Nanobody design against a DUF732 domain-containing protein

The surface this nanobody covers is a set of helices rich in acidic side chains, bordered by a loop of valine, isoleucine and proline. It belongs to a DUF732 domain-containing protein from Geodermatophilaceae. All structures and binding effects described here are computed, and none is measured.

The target sequence: MAACGGEADEEAVQTAPAAEPAEPTEPYDVYLEEMDSAGLTPEVKPDEAVSVAGNTCDNTLPEMREFLTTMQTLYTGTEYDHFLEGRAYFIDAYCPNIRVVYDAATEAVAGVIVPPAGS

The starting nanobody: QVQLQESGGGLVQAGDSLRLSCAASGRTSRIYAMGWFRQAPGKEREFVAGIIWSSGTTHYADFVKGRFTISRDNVKNTVYLQMNSLKPEDTAVYYCAAKTYAASLAREETYRYWGQGTQVTVSS

Modelled complex:
């Protein structure tokens, strides 16, 4: 018998067990939720997050461009796309004010207006 | 995390105009760009138009030839495709899509979120 509860069929929900998970509030959990929703494996581990944020959230545009260029040598094709997407989610979770710098740097390195050949 | 809902499709005659809408909801602050794609029966899905959310920069497929215009309303988190001078070959299901990071606007594989599509049929 739930503390508030009747014994109705809704008693399956009468101790409002966490029937729906609340939106996460910790930055790493927000990042994980976005990565999971996108079907991506987190590239920043929990014990690295504060360090990665400290390095990333202070980047100027040139520093971000240099970082993304370096990462381009480590990832190829789809892996680089997945890295770029995942890092956007990390930045959104830890320092969303830097997202504009990240987007500008990514545009510079990856290019966003590529003429389609007739598609 | 982001849900997209297209509207505005329908049956029209050649030469008519239609405006498609795509409302984004959920974690829309993560959207970098939105685009429209279309798929005619028996054909591959193809890029139509894209817009970068923050700058409003647009890009169009060559077949558009100035007939379509993509635009956005940041307050409503909605993107539009104004389609003028419609031709029978524009008949297709039109899909709205969104991506969360910078990449070519025309690359279908970089778009994470997709709407269900809205049918546009242009009779001669």
């Amino acid at each position: 018998m739930a503390a508030c509860g009747g014994e109705a069929d809704e008693e399956a929900v009468q101790t409002a067990p966490a029937a729906e998970p609340a939106e996460p509030t910790e930055p790493y959990d927000v990042y994980l939720e976005e990565m999971d929703s996108a079907g991506l494996t987190p590239e920043v581990k929990p014990d690295e997050a504060v360090s990665v944020a400290g390095n990333t959230c202070d980047n100027t545009l040139p520093e971000m461009r240099e970082f993304l260029t370096t990462m381009q040598t480590l990832y190829t094709g789809t892996e680089y796309d997945h890295f770029l997407e995942g890092r956007a989610y990390f930045i959104d979770a830890y320092c969303p004010n830097i997202r504009v710098v990240y987007d500008a740097a990514t545009e510079a390195v990856a290019g966003v207006i590529v003429p389609p050949a007739g598609s | 995390q982001v849900q997209l809902q297209e509207s505005g499709g329908g049956l029209v005659q050649a030469g008519d105009s239609l405006r498609l809408s795509c409302a984004a909801s959920g974690r829309t602050s993560r959207i970098y760009a939105m685009g429209w794609f279309r798929q005619a029966p028996g054909k591959e899905r193809e890029f139509v138009a894209g817009i970068i959310w923050s700058s409003g920069t647009t890009h169009y497929a060559d077949f558009v030839k100035g007939r379509f215009t993509i635009s956005r309303d940041n307050v409503k988190n909605t993107v539009y495709l104004q389609m003028n001078s419609l031709k029978p070959e524009d008949t297709a299901v039109y899909y709205c899509a969104a991506k969360t990071y910078a990449a070519s606007l025309a690359r279908e594989e970089t778009y994470r979120y997709w709407g269900q599509g809205t049918q546009v049929t242009v009779s001669s």

Residues are numbered sequentially along each chain, without an antibody numbering scheme. Each trial makes replacements in the baseline, the best nanobody so far, and is compared with it.

What happens with S104R and L105E, side by side in CDR3? Predicted binding is weaker. Where serine only grazed the target's loop, R104 forms a backbone hydrogen bond with target V114, but E105 loses leucine's backbone bond to target V112. Binder F47 gains packing on target P115 and P116, while binder R27 loses its salt bridge to target E33. The loop seems to be held differently, and neither replacement can be blamed alone.

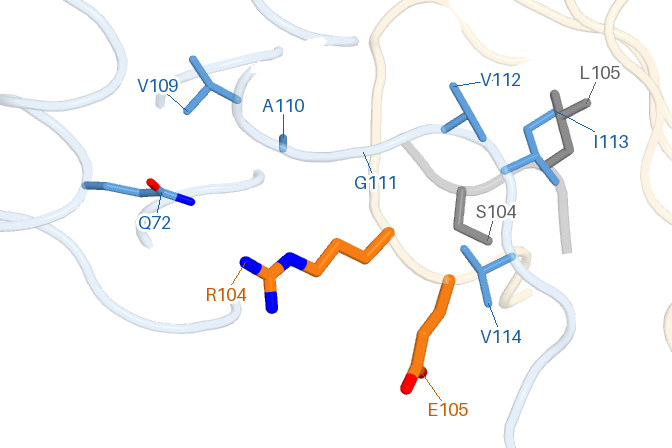
S104R and L105E near target V112, I113 and V114, with old side chains in gray, new ones in orange and target residues in blue. Throughout, dashed lines are the polar contacts of just the one model drawn; the text counts only contacts that most of the models share.

How does Y32D fare in CDR1? It makes predicted binding far weaker, and no reliable pose emerges. The tyrosine lay against target D103, E107 and V112 and hydrogen bonded to E107. Aspartate probably fails to fill that space while bringing negative charge toward the target's acids.

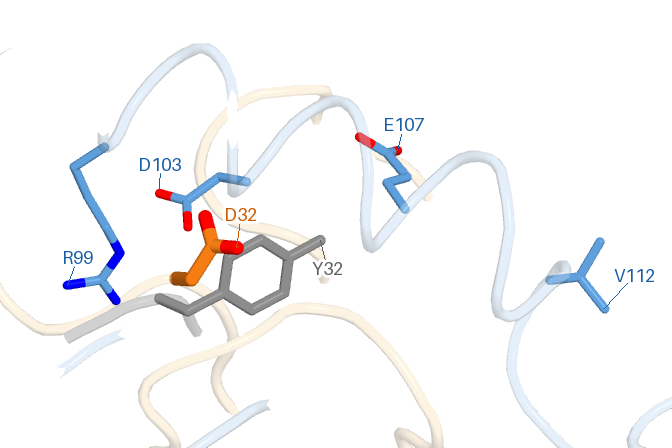
Y32D with target R99, D103, E107 and V112.

What about L105I with R112P, both in CDR3? Binding is predicted to be much weaker, with the nanobody's placement uncertain. Binder L105 made its backbone bond to target V112, and binder R112 packed on target A38, bonded to its backbone and formed a salt bridge with target E85. Proline has no charge or hydrogen bond donor, and isoleucine branches close to the backbone, so either could be responsible.

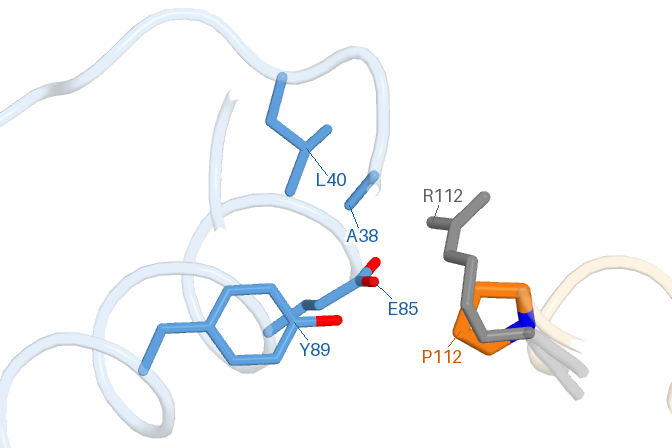
R112P with target A38, L40, E85 and Y89.

Does the shift from hydroxyl to methyl in T100V matter in CDR3? Yes, predicted binding is stronger. Valine gives up threonine's hydrogen bond to target Y89, but still packs on that ring, keeps the backbone bond to target R99 and adds packing on target E85. A nonpolar group of about the same size apparently suits this spot. V100 joins the baseline.

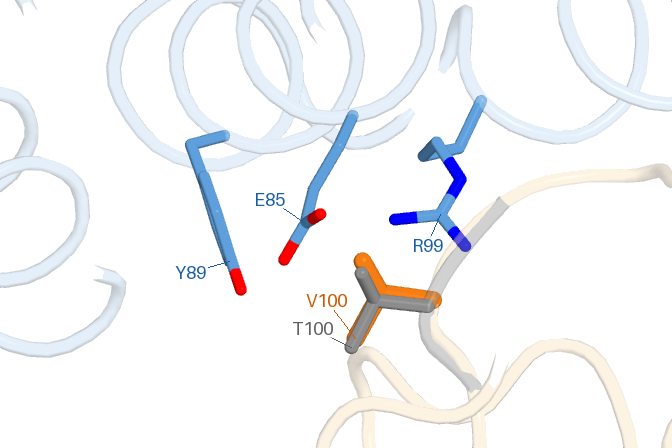
T100V with target E85, Y89 and R99.

And one more carbon there, with V100L? This trial gives weaker predicted binding. Leucine keeps the contacts with target Y89 and R99 but loses E85. Binder R30 also loses its backbone bond to target R99, and binder A102 its packing on target E107. The longer side chain may push its neighbours out of place.

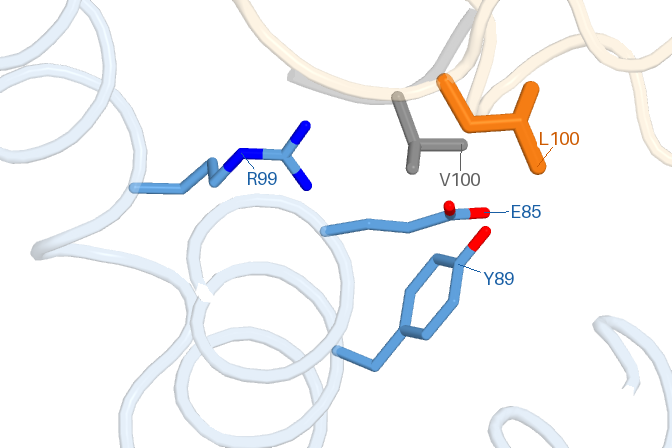
V100L with target E85, Y89 and R99.

What comes of R30F in CDR1 with Y101N in CDR3? Predicted binding is far weaker. F30 packs on target E34, Y89 and D92 but cannot keep arginine's salt bridge to E34. N101 still touches target L84 and E85, and trades the ring's packing on target D81 for a hydrogen bond to its backbone. Losing the broad ring may be costly, though the replacements are not tested separately.

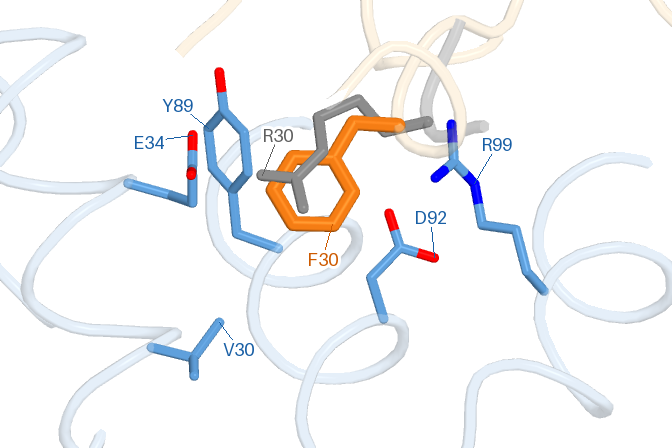
R30F with target V30, E34, Y89, D92 and R99.

What does R112S do in CDR3? Predicted binding becomes weaker. Serine hydrogen bonds to target E85, but the salt bridge and the contacts with target A38 are gone. Arginine's length and charge appear to be worth more than a short polar link.

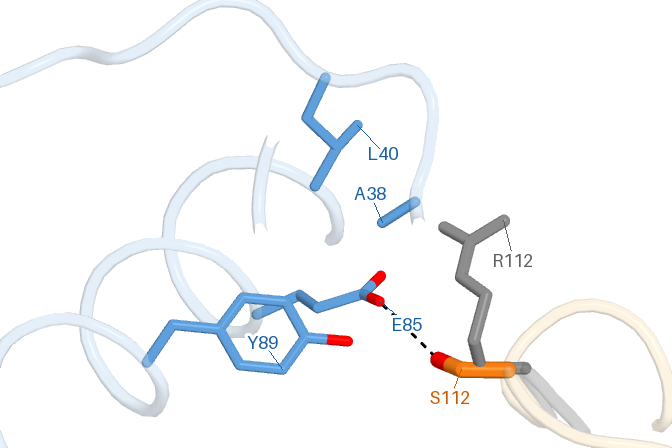
R112S with target A38, L40, E85 and Y89.

How do S104G and T110N work together in CDR3? The pair has weaker predicted binding. Glycine exchanges serine's packing on target I113 for a backbone bond to target V112, and position 110 only skims target D81 before and after. Binder L105 gains packing on target V112, but binder R107 loses its salt bridge to target D81. That loss, or glycine's flexibility, could outweigh the gains.

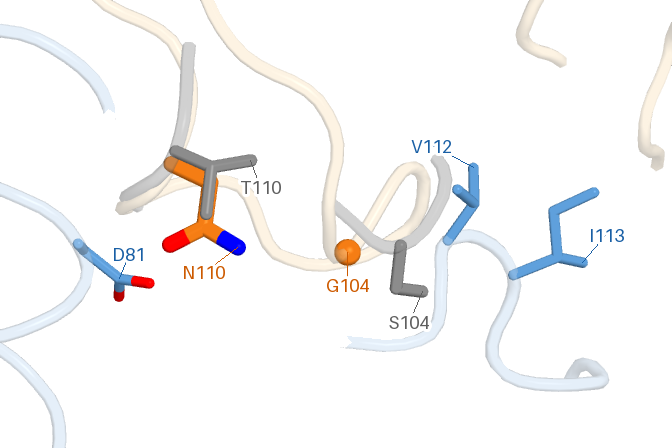
S104G and T110N with target D81, V112 and I113.

What if two tyrosines change at once, with Y32M in CDR1 and Y101D in CDR3? Predicted binding is much weaker, and the complex cannot be modelled with confidence. Methionine lacks the hydroxyl that bonded to target E107. Aspartate puts a negative charge where a ring rested on target D81, L84 and E85. Both are plausible causes.

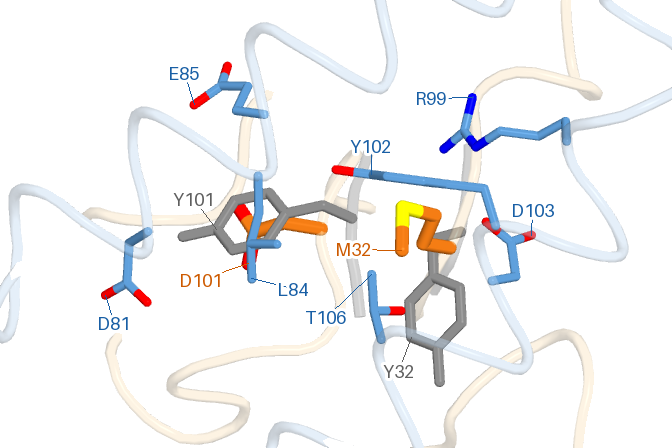
Y32M and Y101D with target D81, L84, E85, D103 and T106.

What if R112G removes that CDR3 side chain altogether? Binding is predicted to be weaker. Glycine has no lasting contact with the target, so the links to target A38 and E85 disappear. A new backbone bond from binder L105 to target I113 does not appear to compensate. As with serine, arginine's reach seems to be missed.

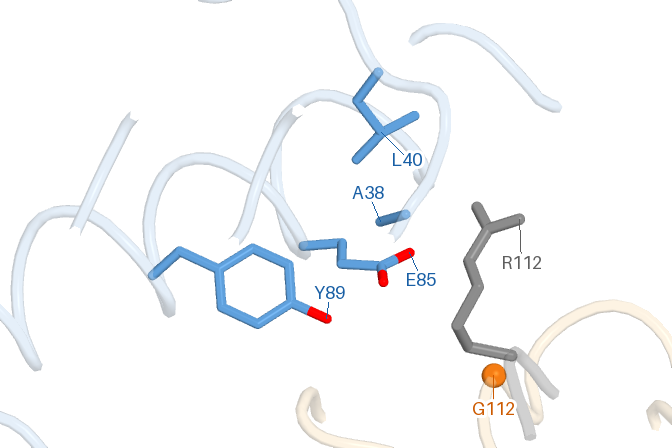
R112G with target A38, L40, E85 and Y89.

Where do S104Y and Y113F, both in CDR3, lead? They lead to stronger predicted binding. Serine packed only on target I113, whereas Y104 lies across target I113, V114 and P115 and makes a backbone bond to target G111. Binder Y32, I52 and L105 all gain packing on target V112. Binder position 113 hardly meets the target with either ring, so Y104 covering the nonpolar loop is the likelier cause, though it is not isolated. Both replacements enter the baseline.

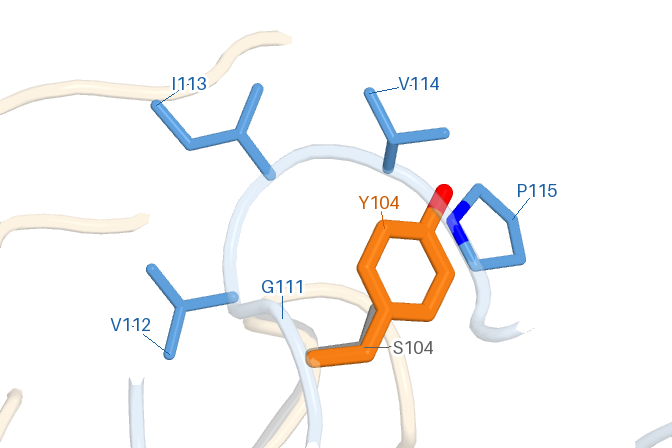
S104Y with target G111, V112, I113, V114 and P115.

What is the effect of V100W with A103D in CDR3? Predicted binding is far weaker, and there is no trustworthy pose to inspect. Tryptophan may be too large for valine's place against target E85 and Y89. Aspartate adds charge where alanine just brushed target G111 and V112, which could also hurt.

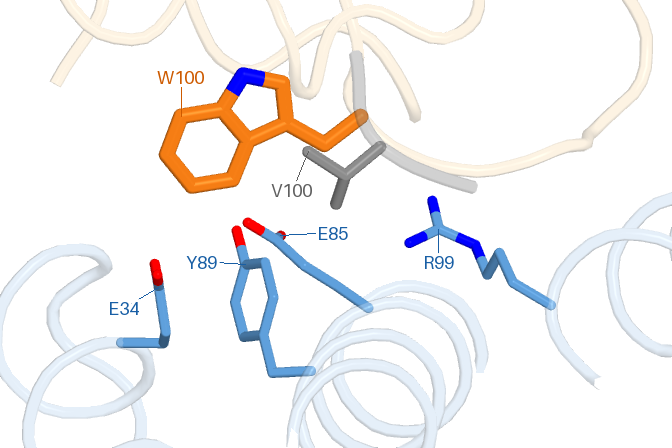
V100W with target E34, E85, Y89 and R99.

How does the interface respond to A102L in CDR3? With much weaker predicted binding and no dependable placement. Alanine's methyl group sat against target T106 and E107. There is probably too little room beside that helix for leucine.

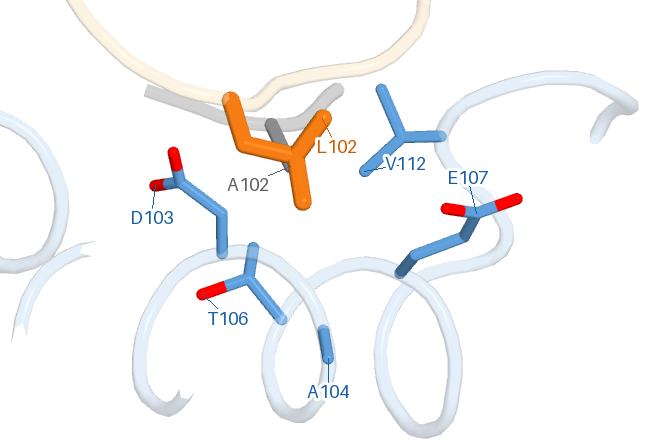
A102L with target D103, T106, E107 and V112.

What about A102V, paired with Y104R in the same loop? Predicted binding is far weaker. Valine adds target D103 and V112 to alanine's contacts. R104 packs on target V112 but loses tyrosine's hold on target G111 and I113 through P115. Binder Y32 and I52 come off target V112, and binder H59 off target I113. Crowding at 102, the lost ring or both may displace the target's loop.

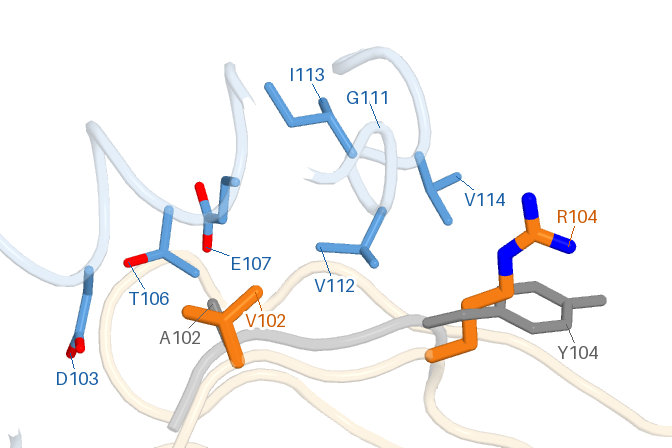
A102V and Y104R with target D103, T106, E107, V112 and I113.

What follows from R27I in CDR1 and R112F in CDR3? Binding is predicted to be far weaker, and the pose is unresolved. Binder R27 formed salt bridges with target E23, E33 and E34, and binder R112 with target E85. Nonpolar side chains cannot pair with these acids, which likely explains the loss without showing each replacement's share.

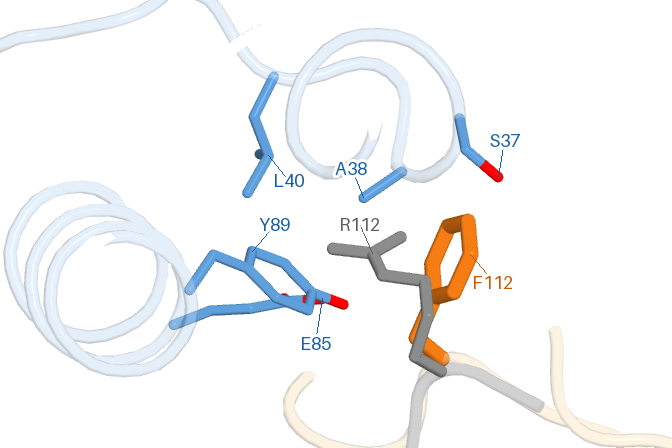
R112F with target A38, L40, E85 and Y89.

How does V100L behave alongside L105W in CDR3? Predicted binding is much weaker, with no convincing arrangement of the chains. Leucine at 100, in valine's place against target E85 and Y89, was already unfavorable alone. Tryptophan may add strain where binder L105 packed on target V112 and bonded to its backbone.

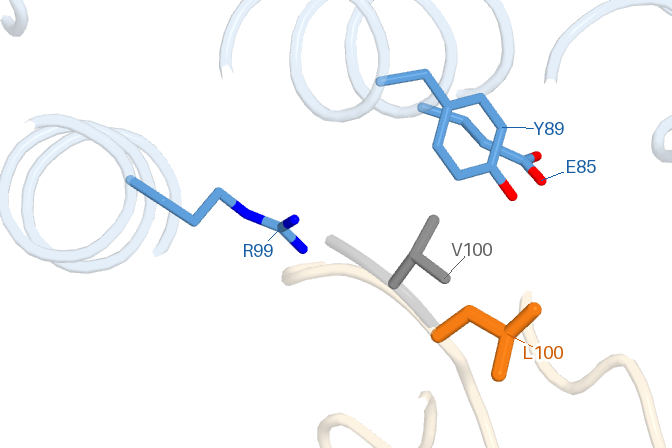
V100L with target E85, Y89 and R99.

What results from R30E in CDR1 with F113Y, which restores the original CDR3 tyrosine? Predicted binding is stronger. E30 packs on target Y89 and keeps the backbone bond to target R99, but swaps the salt bridge to target E34 for a nearby like charge. The restored Y113 hydrogen bonds to target E34, and binder Q1 gains a backbone bond to it too. These bonds may offset the repulsion, but the contacts do not fully explain the gain. Both replacements are carried forward.

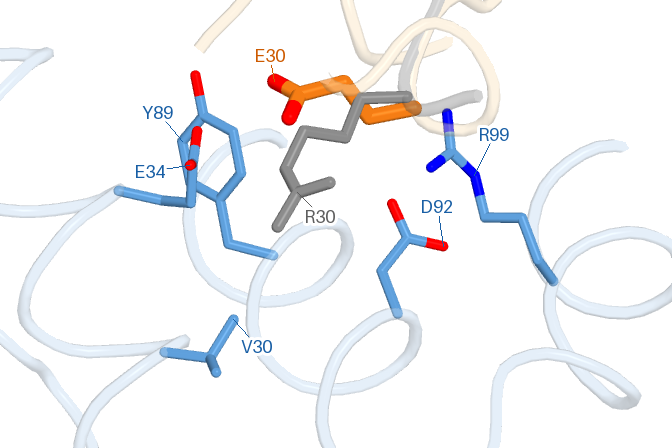
R30E with target V30, E34, Y89, D92 and R99.

And L105V together with R112F in CDR3? The pair makes predicted binding far weaker and leaves the pose in doubt. Phenylalanine cannot reproduce arginine's polar links to target A38 and E85, and valine's branching may disturb the backbone bond to target V112. Their effects cannot be separated here.

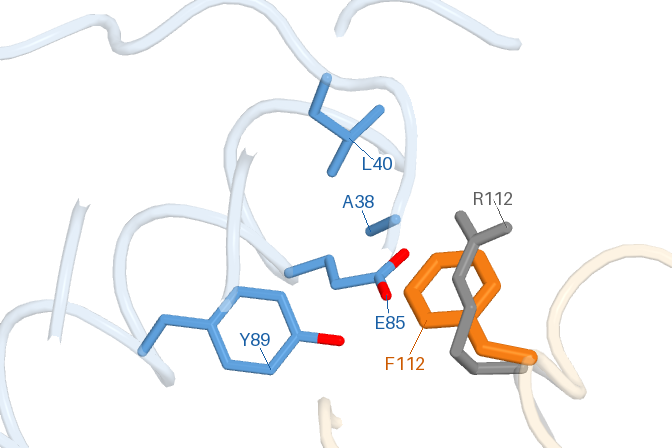
R112F with target A38, L40, E85 and Y89, the variant laid onto the earlier design's pose.

The best design overall carries R30E, T100V and S104Y, with Y113 as it began. Its predicted binding is far stronger than the starting nanobody's, and its interface is modelled with confidence.

The final nanobody: QVQLQESGGGLVQAGDSLRLSCAASGRTSEIYAMGWFRQAPGKEREFVAGIIWSSGTTHYADFVKGRFTISRDNVKNTVYLQMNSLKPEDTAVYYCAAKVYAAYLAREETYRYWGQGTQVTVSS

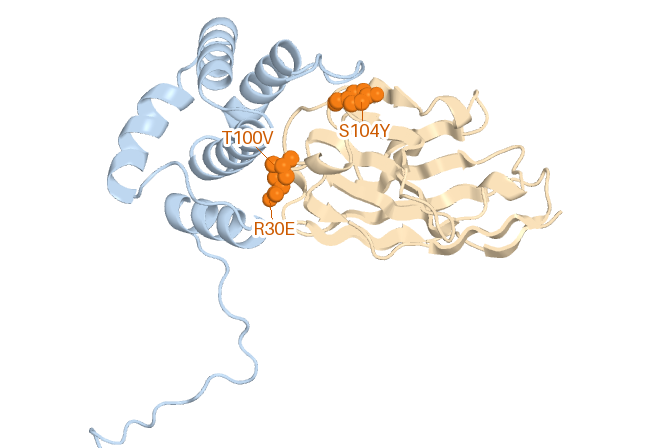
The whole final complex, with the target in pale blue, the binder in pale orange and side chains that differ from the start as orange spheres.

What does this target want from a binder? On the helices, the predictions favor close fit: compact, nonpolar valine at binder 100 against target Y89, alanine at 102 against target T106 and E107, and tyrosine at 32 against target D103 and E107. They also favor keeping binder Y101 on target D81, L84 and E85, although it was only changed in pairs. Along the target's loop they favor an aromatic ring at binder 104, covering target I113 through P116, and leucine at 105 with its backbone bonded to target V112. Those preferences also rest on paired replacements.

Among the charges, binder R112 has the clearest support, spanning target A38 and E85. Binder R27 pairs with target E23 and E34, and binder R107 with target D81, though neither was tested alone. Positive charge is not required everywhere, since glutamate at binder 30 is accommodated when binder Y113 bonds to target E34. The predictions argue against bulky side chains at binder 100 and 102, an acid in place of binder Y32, and giving up the long, charged side chain at binder 112.